# A nanobody against an Actinomycetes helix-turn-helix protein

The target is a helix-turn-helix domain-containing protein from Actinomycetes, possibly represented here by a single domain.

Target sequence: MDVDALNRTIGDEIRAARARLNLSRKELAELSGLSAKTIQRLEGAERSADIVQMNALCEVFGETVADLLGRAVARVRKE

Starting nanobody (VHH): QVQLVESGGGSVQAGGSLRLSCAASGTTLSNYNIGWFRQAPGKEREGVAALYTLDGSTYYADSVKGRFTVSLDNAKNTVYLQMNSLKPEDTALYYCAAASPYSRHILYPKLAAYWGQGTQVTVSA

The predicted pose of the binder on its target:
């Protein structure tokens, strides 16, 4: 699997989930316990999200880590 | 179609009690985290109580802790808010809301998936 494409796609999924909930990066940072800078870097794929960060984000988004990752993997394989 | 319908609001003198109900149709409430919110005139809507259905834990705002109790009756598909020792500052429109069971932040209004219409509680001095 192209891991750079996967990281970009995960970043896109994070941004999309945040937008779906109409949350600013500041609001998501407050809710997830991550910094706004960290969220920006994850959304832009400047960093890979670790499992703890993914879980914190998914607890805000109201979905499982498996659901988010599953969408991201499916998108990479489709492309 | 998911619907939440609150009932049990009314007027009561300070020190009194009320029990609010939030009945659901079109879904099973034990599959959701449930929050109670209130909005007083001129104020922002605030979360007052939460029930996290996966582990059975509860949360209460400091202003209501020890006076309010949230509970779920699975058989009636209804969540309750028991409000004791009511104060005039508890006067507000009360809402129930349902959020994903995977969300840990159900007292943040933007994260609720479903809302009731609200029921008015008025506490006179």
């Amino acid at each position: 699997m192209d891991v750079d494409a996967l990281n970009r796609t995960i970043g896109d999924e994070i941004r999309a989930a945040r937008a779906r909930l109409n949350l600013s990066r500041k609001e998501l940072a407050e809710l997830s316990g991550l910094s706004a800078k960290t969220i920006q870097r994850l959304e832009g794929a400047e960093r890979s999200a670790d499992i703890v960060q993914m879980n914190a984000l998914c607890e805000v988004f109201g979905e499982t880590v498996a659901d988010l990752l599953g969408r991201a993997v499916a998108r990479v394989r489709k492309e | 179609q998911v619907q939440l319908v609150e009932s049990g609001g009314g007027s009561v003198q300070a020190g009194g009690s009320l029990r609010l109900s939030c009945a659901a149709s079109g879904t099973t409430l034990s599959n959701y985290n449930i929050g109670w919110f209130r909005q007083a005139p001129g104020k922002e809507r605030e979360g007052v109580a939460a029930l996290y259905t996966l582990d059975g834990s509860t949360y209460y705002a400091d202003s209501v802790k020890g006076r309010f109790t949230v509970s779920l009756d699975n058989a009636k598909n209804t969540v309750y808010l028991q409000m004791n020792s009511l104060k005039p500052e508890d006067t507000a429109l009360y809402y129930c809301a349902a959020a994903s069971p995977y969300s840990r932040h159900i007292l943040y209004p933007k994260l609720a998936a479903y809302w009731g219409q609200g029921t008015q509680v008025t506490v006179s001095a």

Numbering runs sequentially along each chain, without an antibody numbering scheme. All structures and binding outcomes here are computed rather than measured.

The target site combines hydrophobic helix residues (Leu21, Leu31 and Val60) with acidic ones (Glu27 and Glu59). Loops contribute Asn22, Leu23 and the stretch from Gly62 to Thr64. The starting binder meets this surface with CDR3, its third complementarity-determining region.

## Round 1: Asp55 to Ser and Pro101 to Ile

Flagging Asp55 to Ser with Pro101 to Ile: predicted to bind more tightly than the starting design. Neither binder position, 55 in CDR2 or 101 in CDR3, touches the target consistently before or after. Elsewhere, binder Ser103 loses its hydrogen bond to the target's Glu59 backbone, and binder His105 loses contact with target Val60. The contacts do not explain the gain. Both substitutions carry forward.

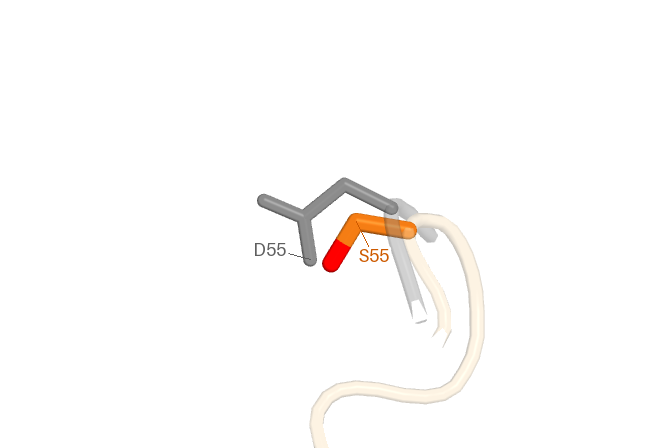
Asp55 to Ser, with no target residue near enough to draw; close-ups show old side chains in gray, new ones in orange and target residues in blue. Throughout, dashed lines are the polar contacts of just the one model drawn; the discussion ignores those that don't recur across predictions.

## Round 2: Tyr102 to His

Here's my read on Tyr102 to His: no real difference in predicted affinity from the best design so far. Both side chains rest against target Gly62, Glu63 and Thr64, suggesting that a smaller flat ring covers this loop adequately. Tyr102 stays.

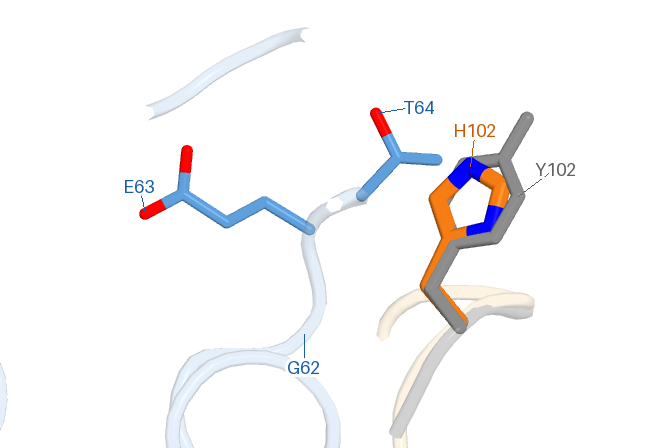
Tyr102 to His beside target Gly62, Glu63 and Thr64.

## Round 3: Leu111 to Arg

The Leu111 to Arg mutant is expected to bind far less avidly than the best design so far. Leucine sits against target Leu21 and Val60, whereas the arginine variant cannot be placed reliably on the target. A long, charged side chain probably suits this hydrophobic patch poorly, and the substitution is dropped.

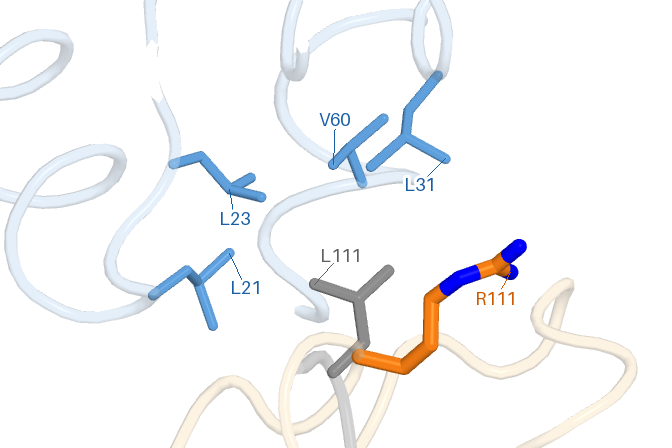
Leu111 to Arg with target Leu21, Leu23, Leu31 and Val60.

## Round 4: Tyr108 to His and Lys110 to Leu

Flagging Tyr108 to His with Lys110 to Leu: modelled as much looser than the best design so far. Binder Tyr108 lies against target Leu23 and Leu31 and hydrogen-bonds to Glu27. Binder Lys110 contacts target Asn22 and Leu23, hydrogen-bonds to the Asn22 backbone and forms a salt bridge with Glu27. The variant has no dependable bound arrangement. Leucine cannot supply lysine's polar interactions, though either change could be responsible. Neither is kept.

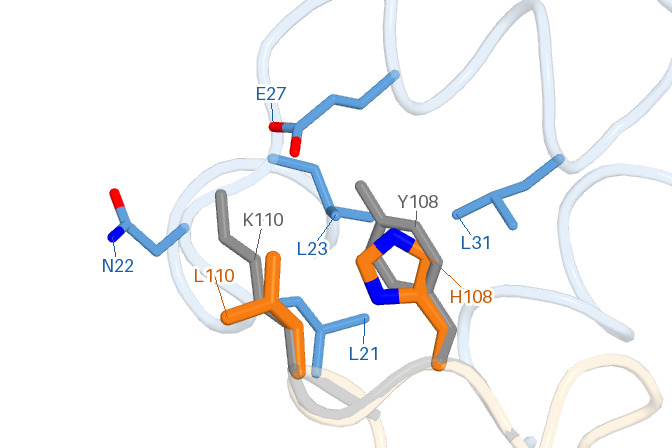
Tyr108 to His and Lys110 to Leu, overlaid on the earlier design's pose, near target Asn22, Leu23, Glu27 and Leu31.

## Round 5: Ser103 to Ala and Arg104 to Lys

Here's my read on Ser103 to Ala with Arg104 to Lys: a predicted gain in affinity over the best design so far. Serine only grazes target Glu59, Val60 and Gly62, and alanine brushes Glu59 and Gly62. Lysine keeps arginine's backbone-to-backbone hydrogen bond and close contact with target Glu59, but lacks the salt bridge arginine makes there. These contacts offer no clear reason for the gain, and neither substitution can take sole credit. Both carry forward.

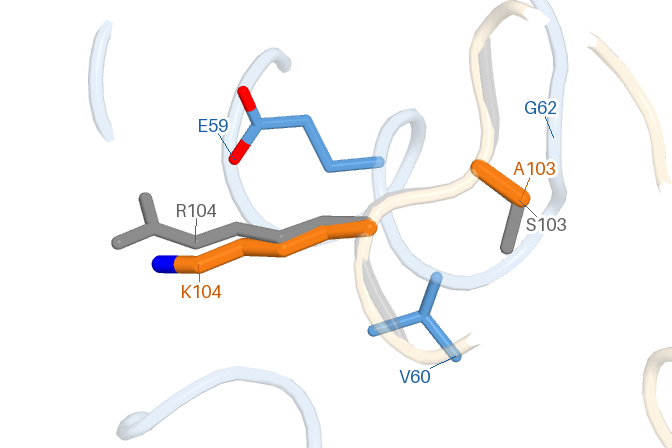
Ser103 to Ala and Arg104 to Lys beside target Glu59, Val60 and Gly62.

## Round 6: Tyr108 to Gly and Leu111 to Gly

The mutant combining Tyr108 to Gly and Leu111 to Gly is expected to bind much less avidly than the best design so far. The original side chains together cover target Leu21, Leu23, Leu31 and Val60, with tyrosine also bonding to Glu27. Without them, no convincing complex emerges, plausibly because glycine removes hydrophobic surface and makes CDR3 more flexible. The pair is discarded.

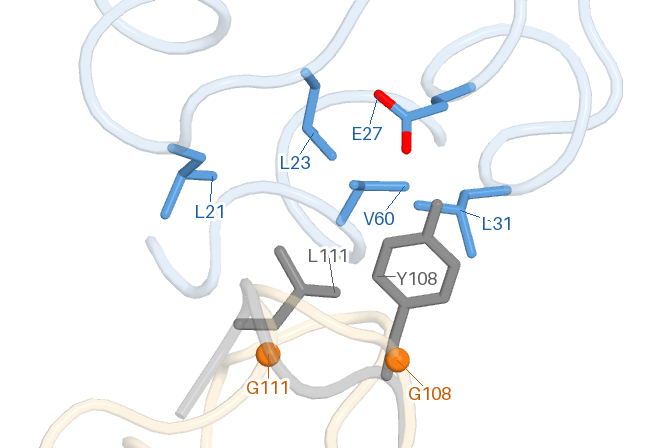
Tyr108 to Gly and Leu111 to Gly, overlaid on the earlier design's pose, near target Leu21, Leu23, Glu27, Leu31 and Val60.

## Round 7: His105 to Asp and Leu111 to Phe

Flagging His105 to Asp with Leu111 to Phe: computed to be far looser than the best design so far. Binder His105 leans on target Leu31 and hydrogen-bonds to its backbone, while binder Leu111 meets target Leu21 and Val60. The variant's placement is uncertain. Aspartate may put charge against a nonpolar surface, or phenylalanine may crowd it. Neither is retained.

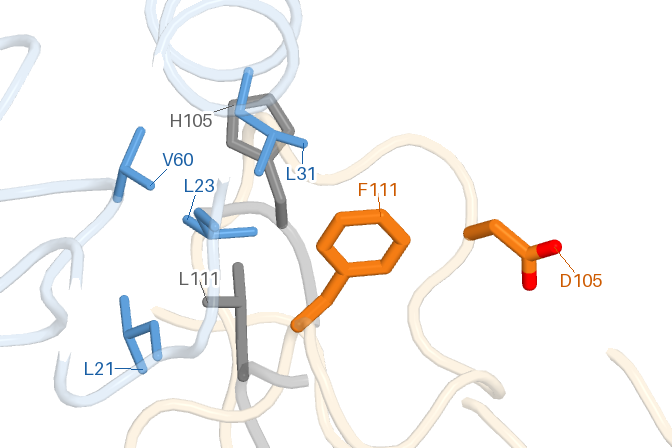
His105 to Asp and Leu111 to Phe with target Leu21, Leu23, Leu31 and Val60.

## Round 8: Ser100 to Arg

Here's my read on Ser100 to Arg: a large predicted loss in affinity against the best design so far. Serine nestles against target Gly62 and hydrogen-bonds to its backbone. Arginine still touches Gly62, but loses the bond and brings positive charge near target Arg20. Both effects probably hurt, and Ser100 stays.

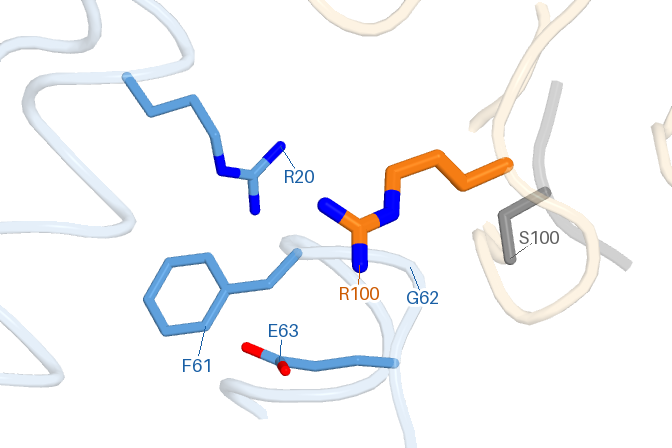
Ser100 to Arg with target Arg20, Phe61, Gly62 and Glu63.

## Round 9: Tyr102 to Ser and Leu111 to Ala

With Tyr102 to Ser and Leu111 to Ala, the mutant is predicted to bind far less avidly than the best design so far. The changes remove the ring lying along target Gly62 to Thr64 and shorten the side chain reaching target Leu21 and Val60. No reliable binding mode remains, perhaps because too much contact surface is gone. Both are dropped.

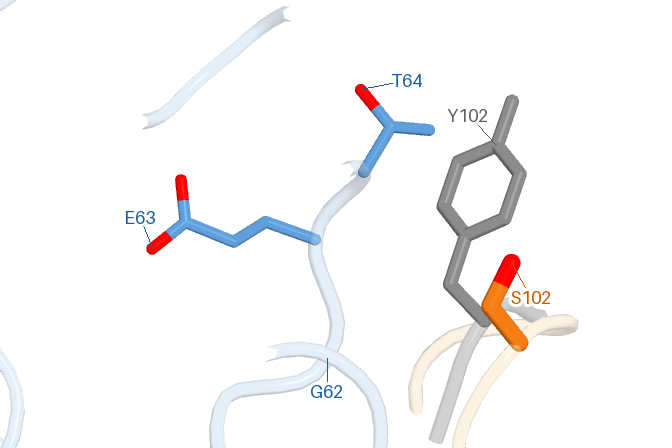
Tyr102 to Ser, overlaid on the earlier design's pose, beside target Gly62, Glu63 and Thr64.

## Round 10: Ser100 to Lys and Ala103 to Met

Flagging Ser100 to Lys with Ala103 to Met: predicted to be looser than the best design so far. Lysine touches target Gly62 without serine's hydrogen bond, while methionine makes fuller contact with Gly62 than alanine does. Binder Tyr108 and Lys110 both lose contact with target Leu23, and binder Leu111 with target Val60. The added bulk may shift CDR3 as a whole. Neither change is kept.

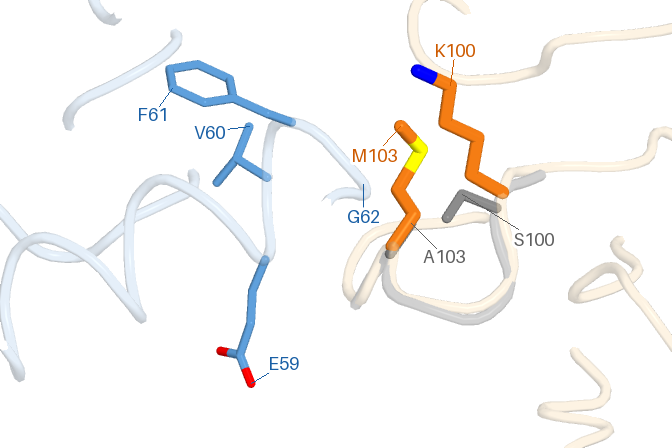
Ser100 to Lys and Ala103 to Met beside target Glu59 through Gly62.

## Round 11: Tyr102 to Ser and Tyr108 to Phe

Here's my read on Tyr102 to Ser with Tyr108 to Phe: a steep fall in computed affinity from the best design so far. Serine removes the ring against target Gly62 to Thr64, and phenylalanine lacks the hydroxyl for bonding to target Glu27. Either loss could matter, and the modelled complex is too uncertain to interpret. Both tyrosines stay.

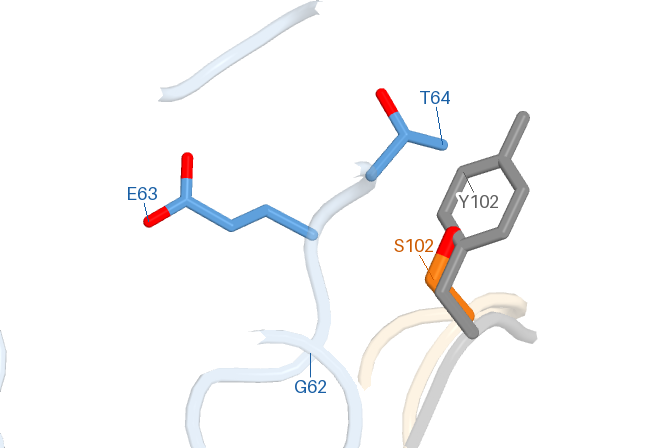
Tyr102 to Ser with target Gly62, Glu63 and Thr64.

## Round 12: Ser100 to His

The Ser100 to His mutant is expected to bind much less avidly than the best design so far. Histidine keeps the contact with target Gly62 but loses the hydrogen bond to its backbone. Because histidine is mostly neutral, this suggests that bulk or the missing bond is costly even without charge repulsion. Ser100 remains.

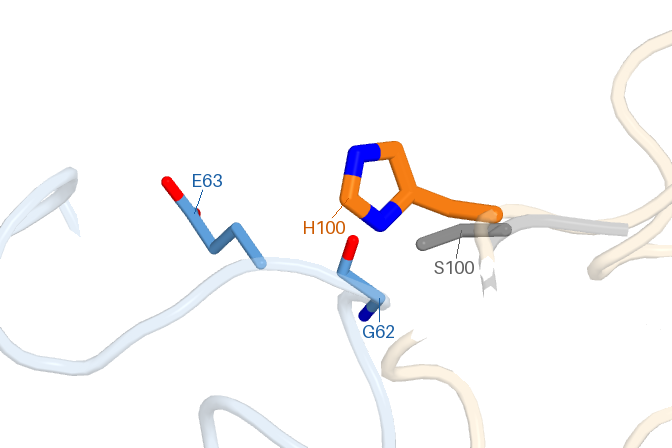
Ser100 to His beside target Gly62 and Glu63.

## Round 13: Ser100 to Asn and Ala103 to Gly

Flagging Ser100 to Asn with Ala103 to Gly: modelled as far looser than the best design so far. Serine bonds to the target's Gly62 backbone and alanine skims target Glu59 and Gly62, but the variant finds no trustworthy position. Asparagine may have unsuitable geometry for that bond, or glycine may slacken the loop. The pair is set aside.

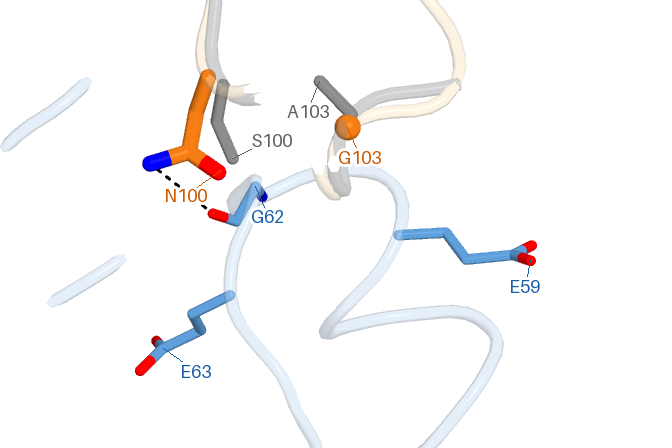
Ser100 to Asn and Ala103 to Gly with target Glu59, Gly62 and Glu63.

## Round 14: Tyr102 to Ile

Here's my read on Tyr102 to Ile: a predicted loss in affinity relative to the best design so far. Isoleucine still meets target Gly62, Glu63 and Thr64, so the contact partners alone do not explain it. Given that histidine is tolerated, a flat ring may fit this loop better than a branched chain. Tyr102 stays.

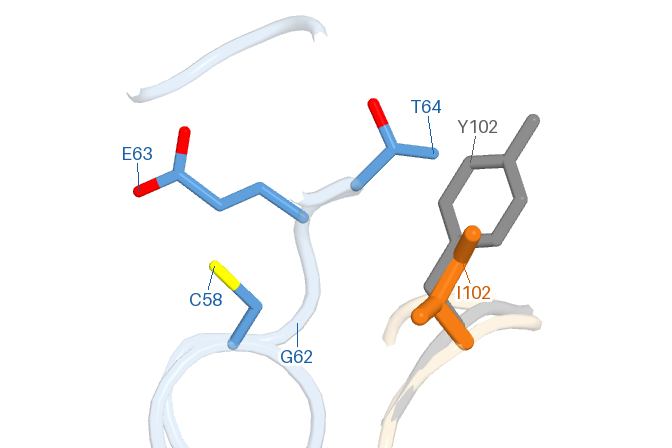
Tyr102 to Ile with target Cys58, Gly62, Glu63 and Thr64.

## Round 15: Lys104 to Asp

The Lys104 to Asp mutant is computed to bind far less avidly than the best design so far. The backbone hydrogen bond with target Glu59 survives, but lysine's snug contact gives way to a negative charge close to that glutamate. Repulsion is the likely cause, and Lys104 is retained.

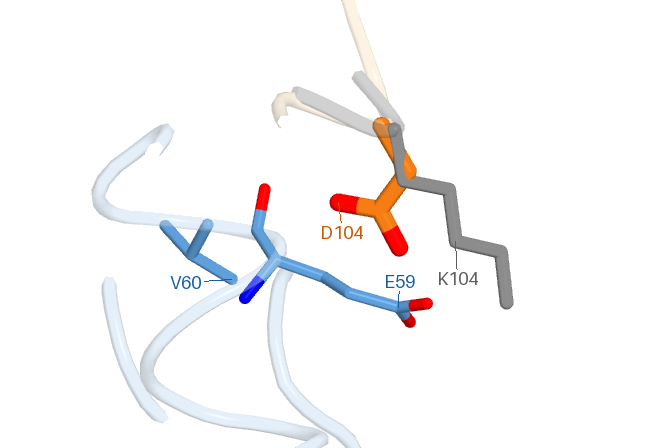
Lys104 to Asp beside target Glu59 and Val60.

## Round 16: Leu111 to Val

Flagging Leu111 to Val: predicted to be tighter than the best design so far. Leucine presses against target Leu21 and Val60, whereas valine only brushes Val60. Meanwhile, binder His105 regains contact with target Val60. A somewhat shorter side chain that remains hydrophobic may let the neighbouring part of CDR3 settle closer. Val111 carries forward.

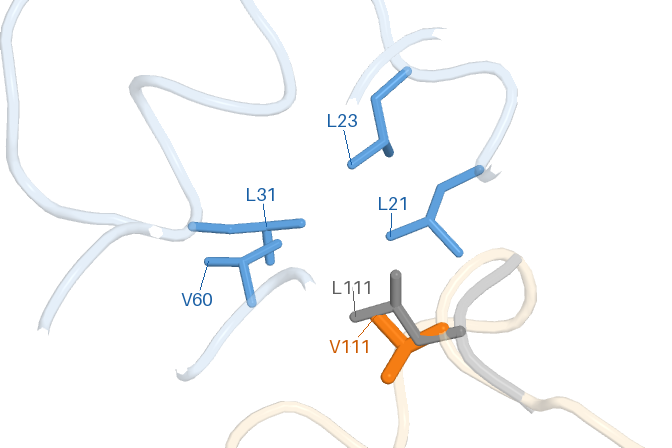
Leu111 to Val with target Leu21, Leu23, Leu31 and Val60.

## Round 17: His105 to Ile and Tyr108 to Ile

Here's my read on His105 to Ile with Tyr108 to Ile: a large expected loss in affinity against the best design so far. Between them, the rings cover target Leu23, Leu31 and Val60 and hydrogen-bond to Glu27 and the Leu31 backbone. Isoleucine side chains cannot make those bonds, and the variant lacks a credible bound structure. Hydrophobicity alone seems insufficient at one or both positions, and the rings stay.

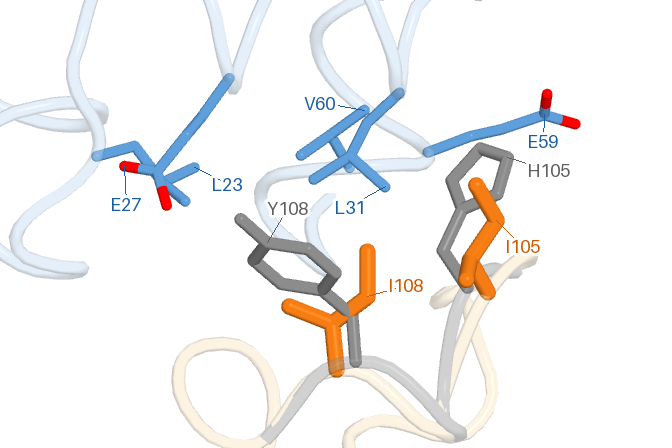
His105 to Ile and Tyr108 to Ile, overlaid on the earlier design's pose, near target Leu23, Glu27, Leu31, Glu59 and Val60.

## Round 18: Ser100 to Gly and Lys110 to Gly

The mutant carrying Ser100 to Gly and Lys110 to Gly is predicted to bind much less avidly than the best design so far. It lacks the side chains that bond to the target backbone at Gly62 and Asn22 and pair with target Glu27. Its position on the target is unresolved, perhaps through lost polar anchors or added flexibility. Neither glycine is kept.

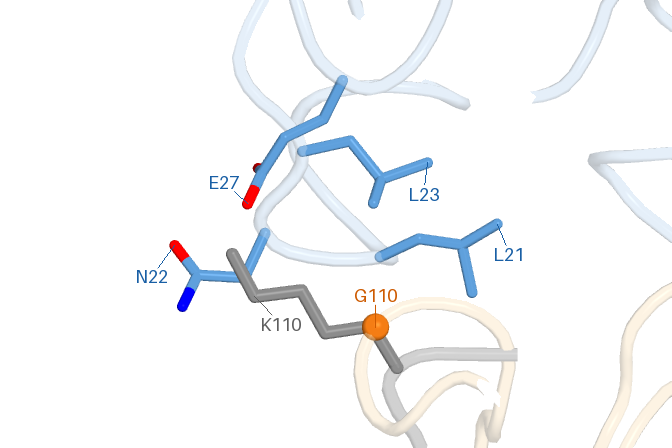
Lys110 to Gly with target Leu21, Asn22, Leu23 and Glu27.

## Round 19: Ser100 to Thr and Lys104 to Asn

Flagging Ser100 to Thr with Lys104 to Asn: expected to be much looser than the best design so far. Threonine preserves the contact and hydrogen bond with target Gly62, and asparagine does likewise with target Glu59, although binder His105 loses contact with target Val60. So small a change hardly explains the outcome. Threonine's extra methyl group or the loss of positive charge near Glu59 may contribute. Both substitutions are dropped.

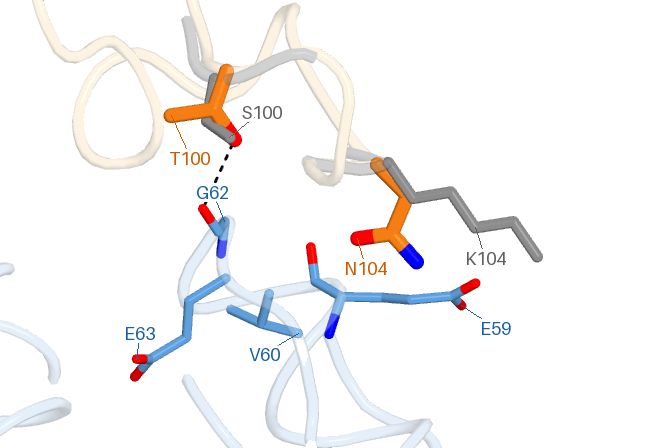
Ser100 to Thr and Lys104 to Asn with target Glu59, Val60, Gly62 and Glu63.

## The resulting design

The best design overall comes from round 16 and carries Asp55 to Ser, Pro101 to Ile, Ser103 to Ala, Arg104 to Lys and Leu111 to Val. It is predicted to bind far better than the starting nanobody, with moderate confidence in the modelled interface.

Final sequence: QVQLVESGGGSVQAGGSLRLSCAASGTTLSNYNIGWFRQAPGKEREGVAALYTLSGSTYYADSVKGRFTVSLDNAKNTVYLQMNSLKPEDTALYYCAAASIYAKHILYPKVAAYWGQGTQVTVSA

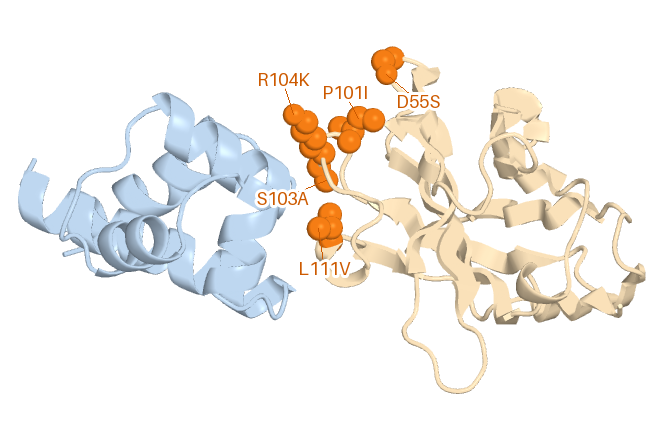
The whole final complex, with the target pale blue, the binder pale orange and side chains that differ from the start as orange spheres.

## What this target wants from a binder

The predictions favor an interface carried by binder Ser100, Tyr102, Lys104, His105, Tyr108 and Lys110. Along the target's Gly62 loop, they favor a small hydrogen-bonding serine at binder position 100 and a flat ring, tyrosine or histidine, at 102. Binder position 104 bonds to target Glu59 through its backbone and appears best served by a positive side chain.

Around target Leu23, Glu27 and Leu31, the models favor hydrogen-bonding rings at binder positions 105 and 108 and lysine at 110, although these positions are changed only in paired substitutions. At binder position 111, compact, hydrophobic valine is preferred to leucine. Binder Ser55, Ile101 and Ala103 are reasonable to retain, but their individual contributions are unknown.

The predictions argue against bulky residues at binder position 100, isoleucine at 102, negative charge at 104 and arginine at 111. They also disfavor cutting pairs of contacting side chains down to glycine, alanine or serine.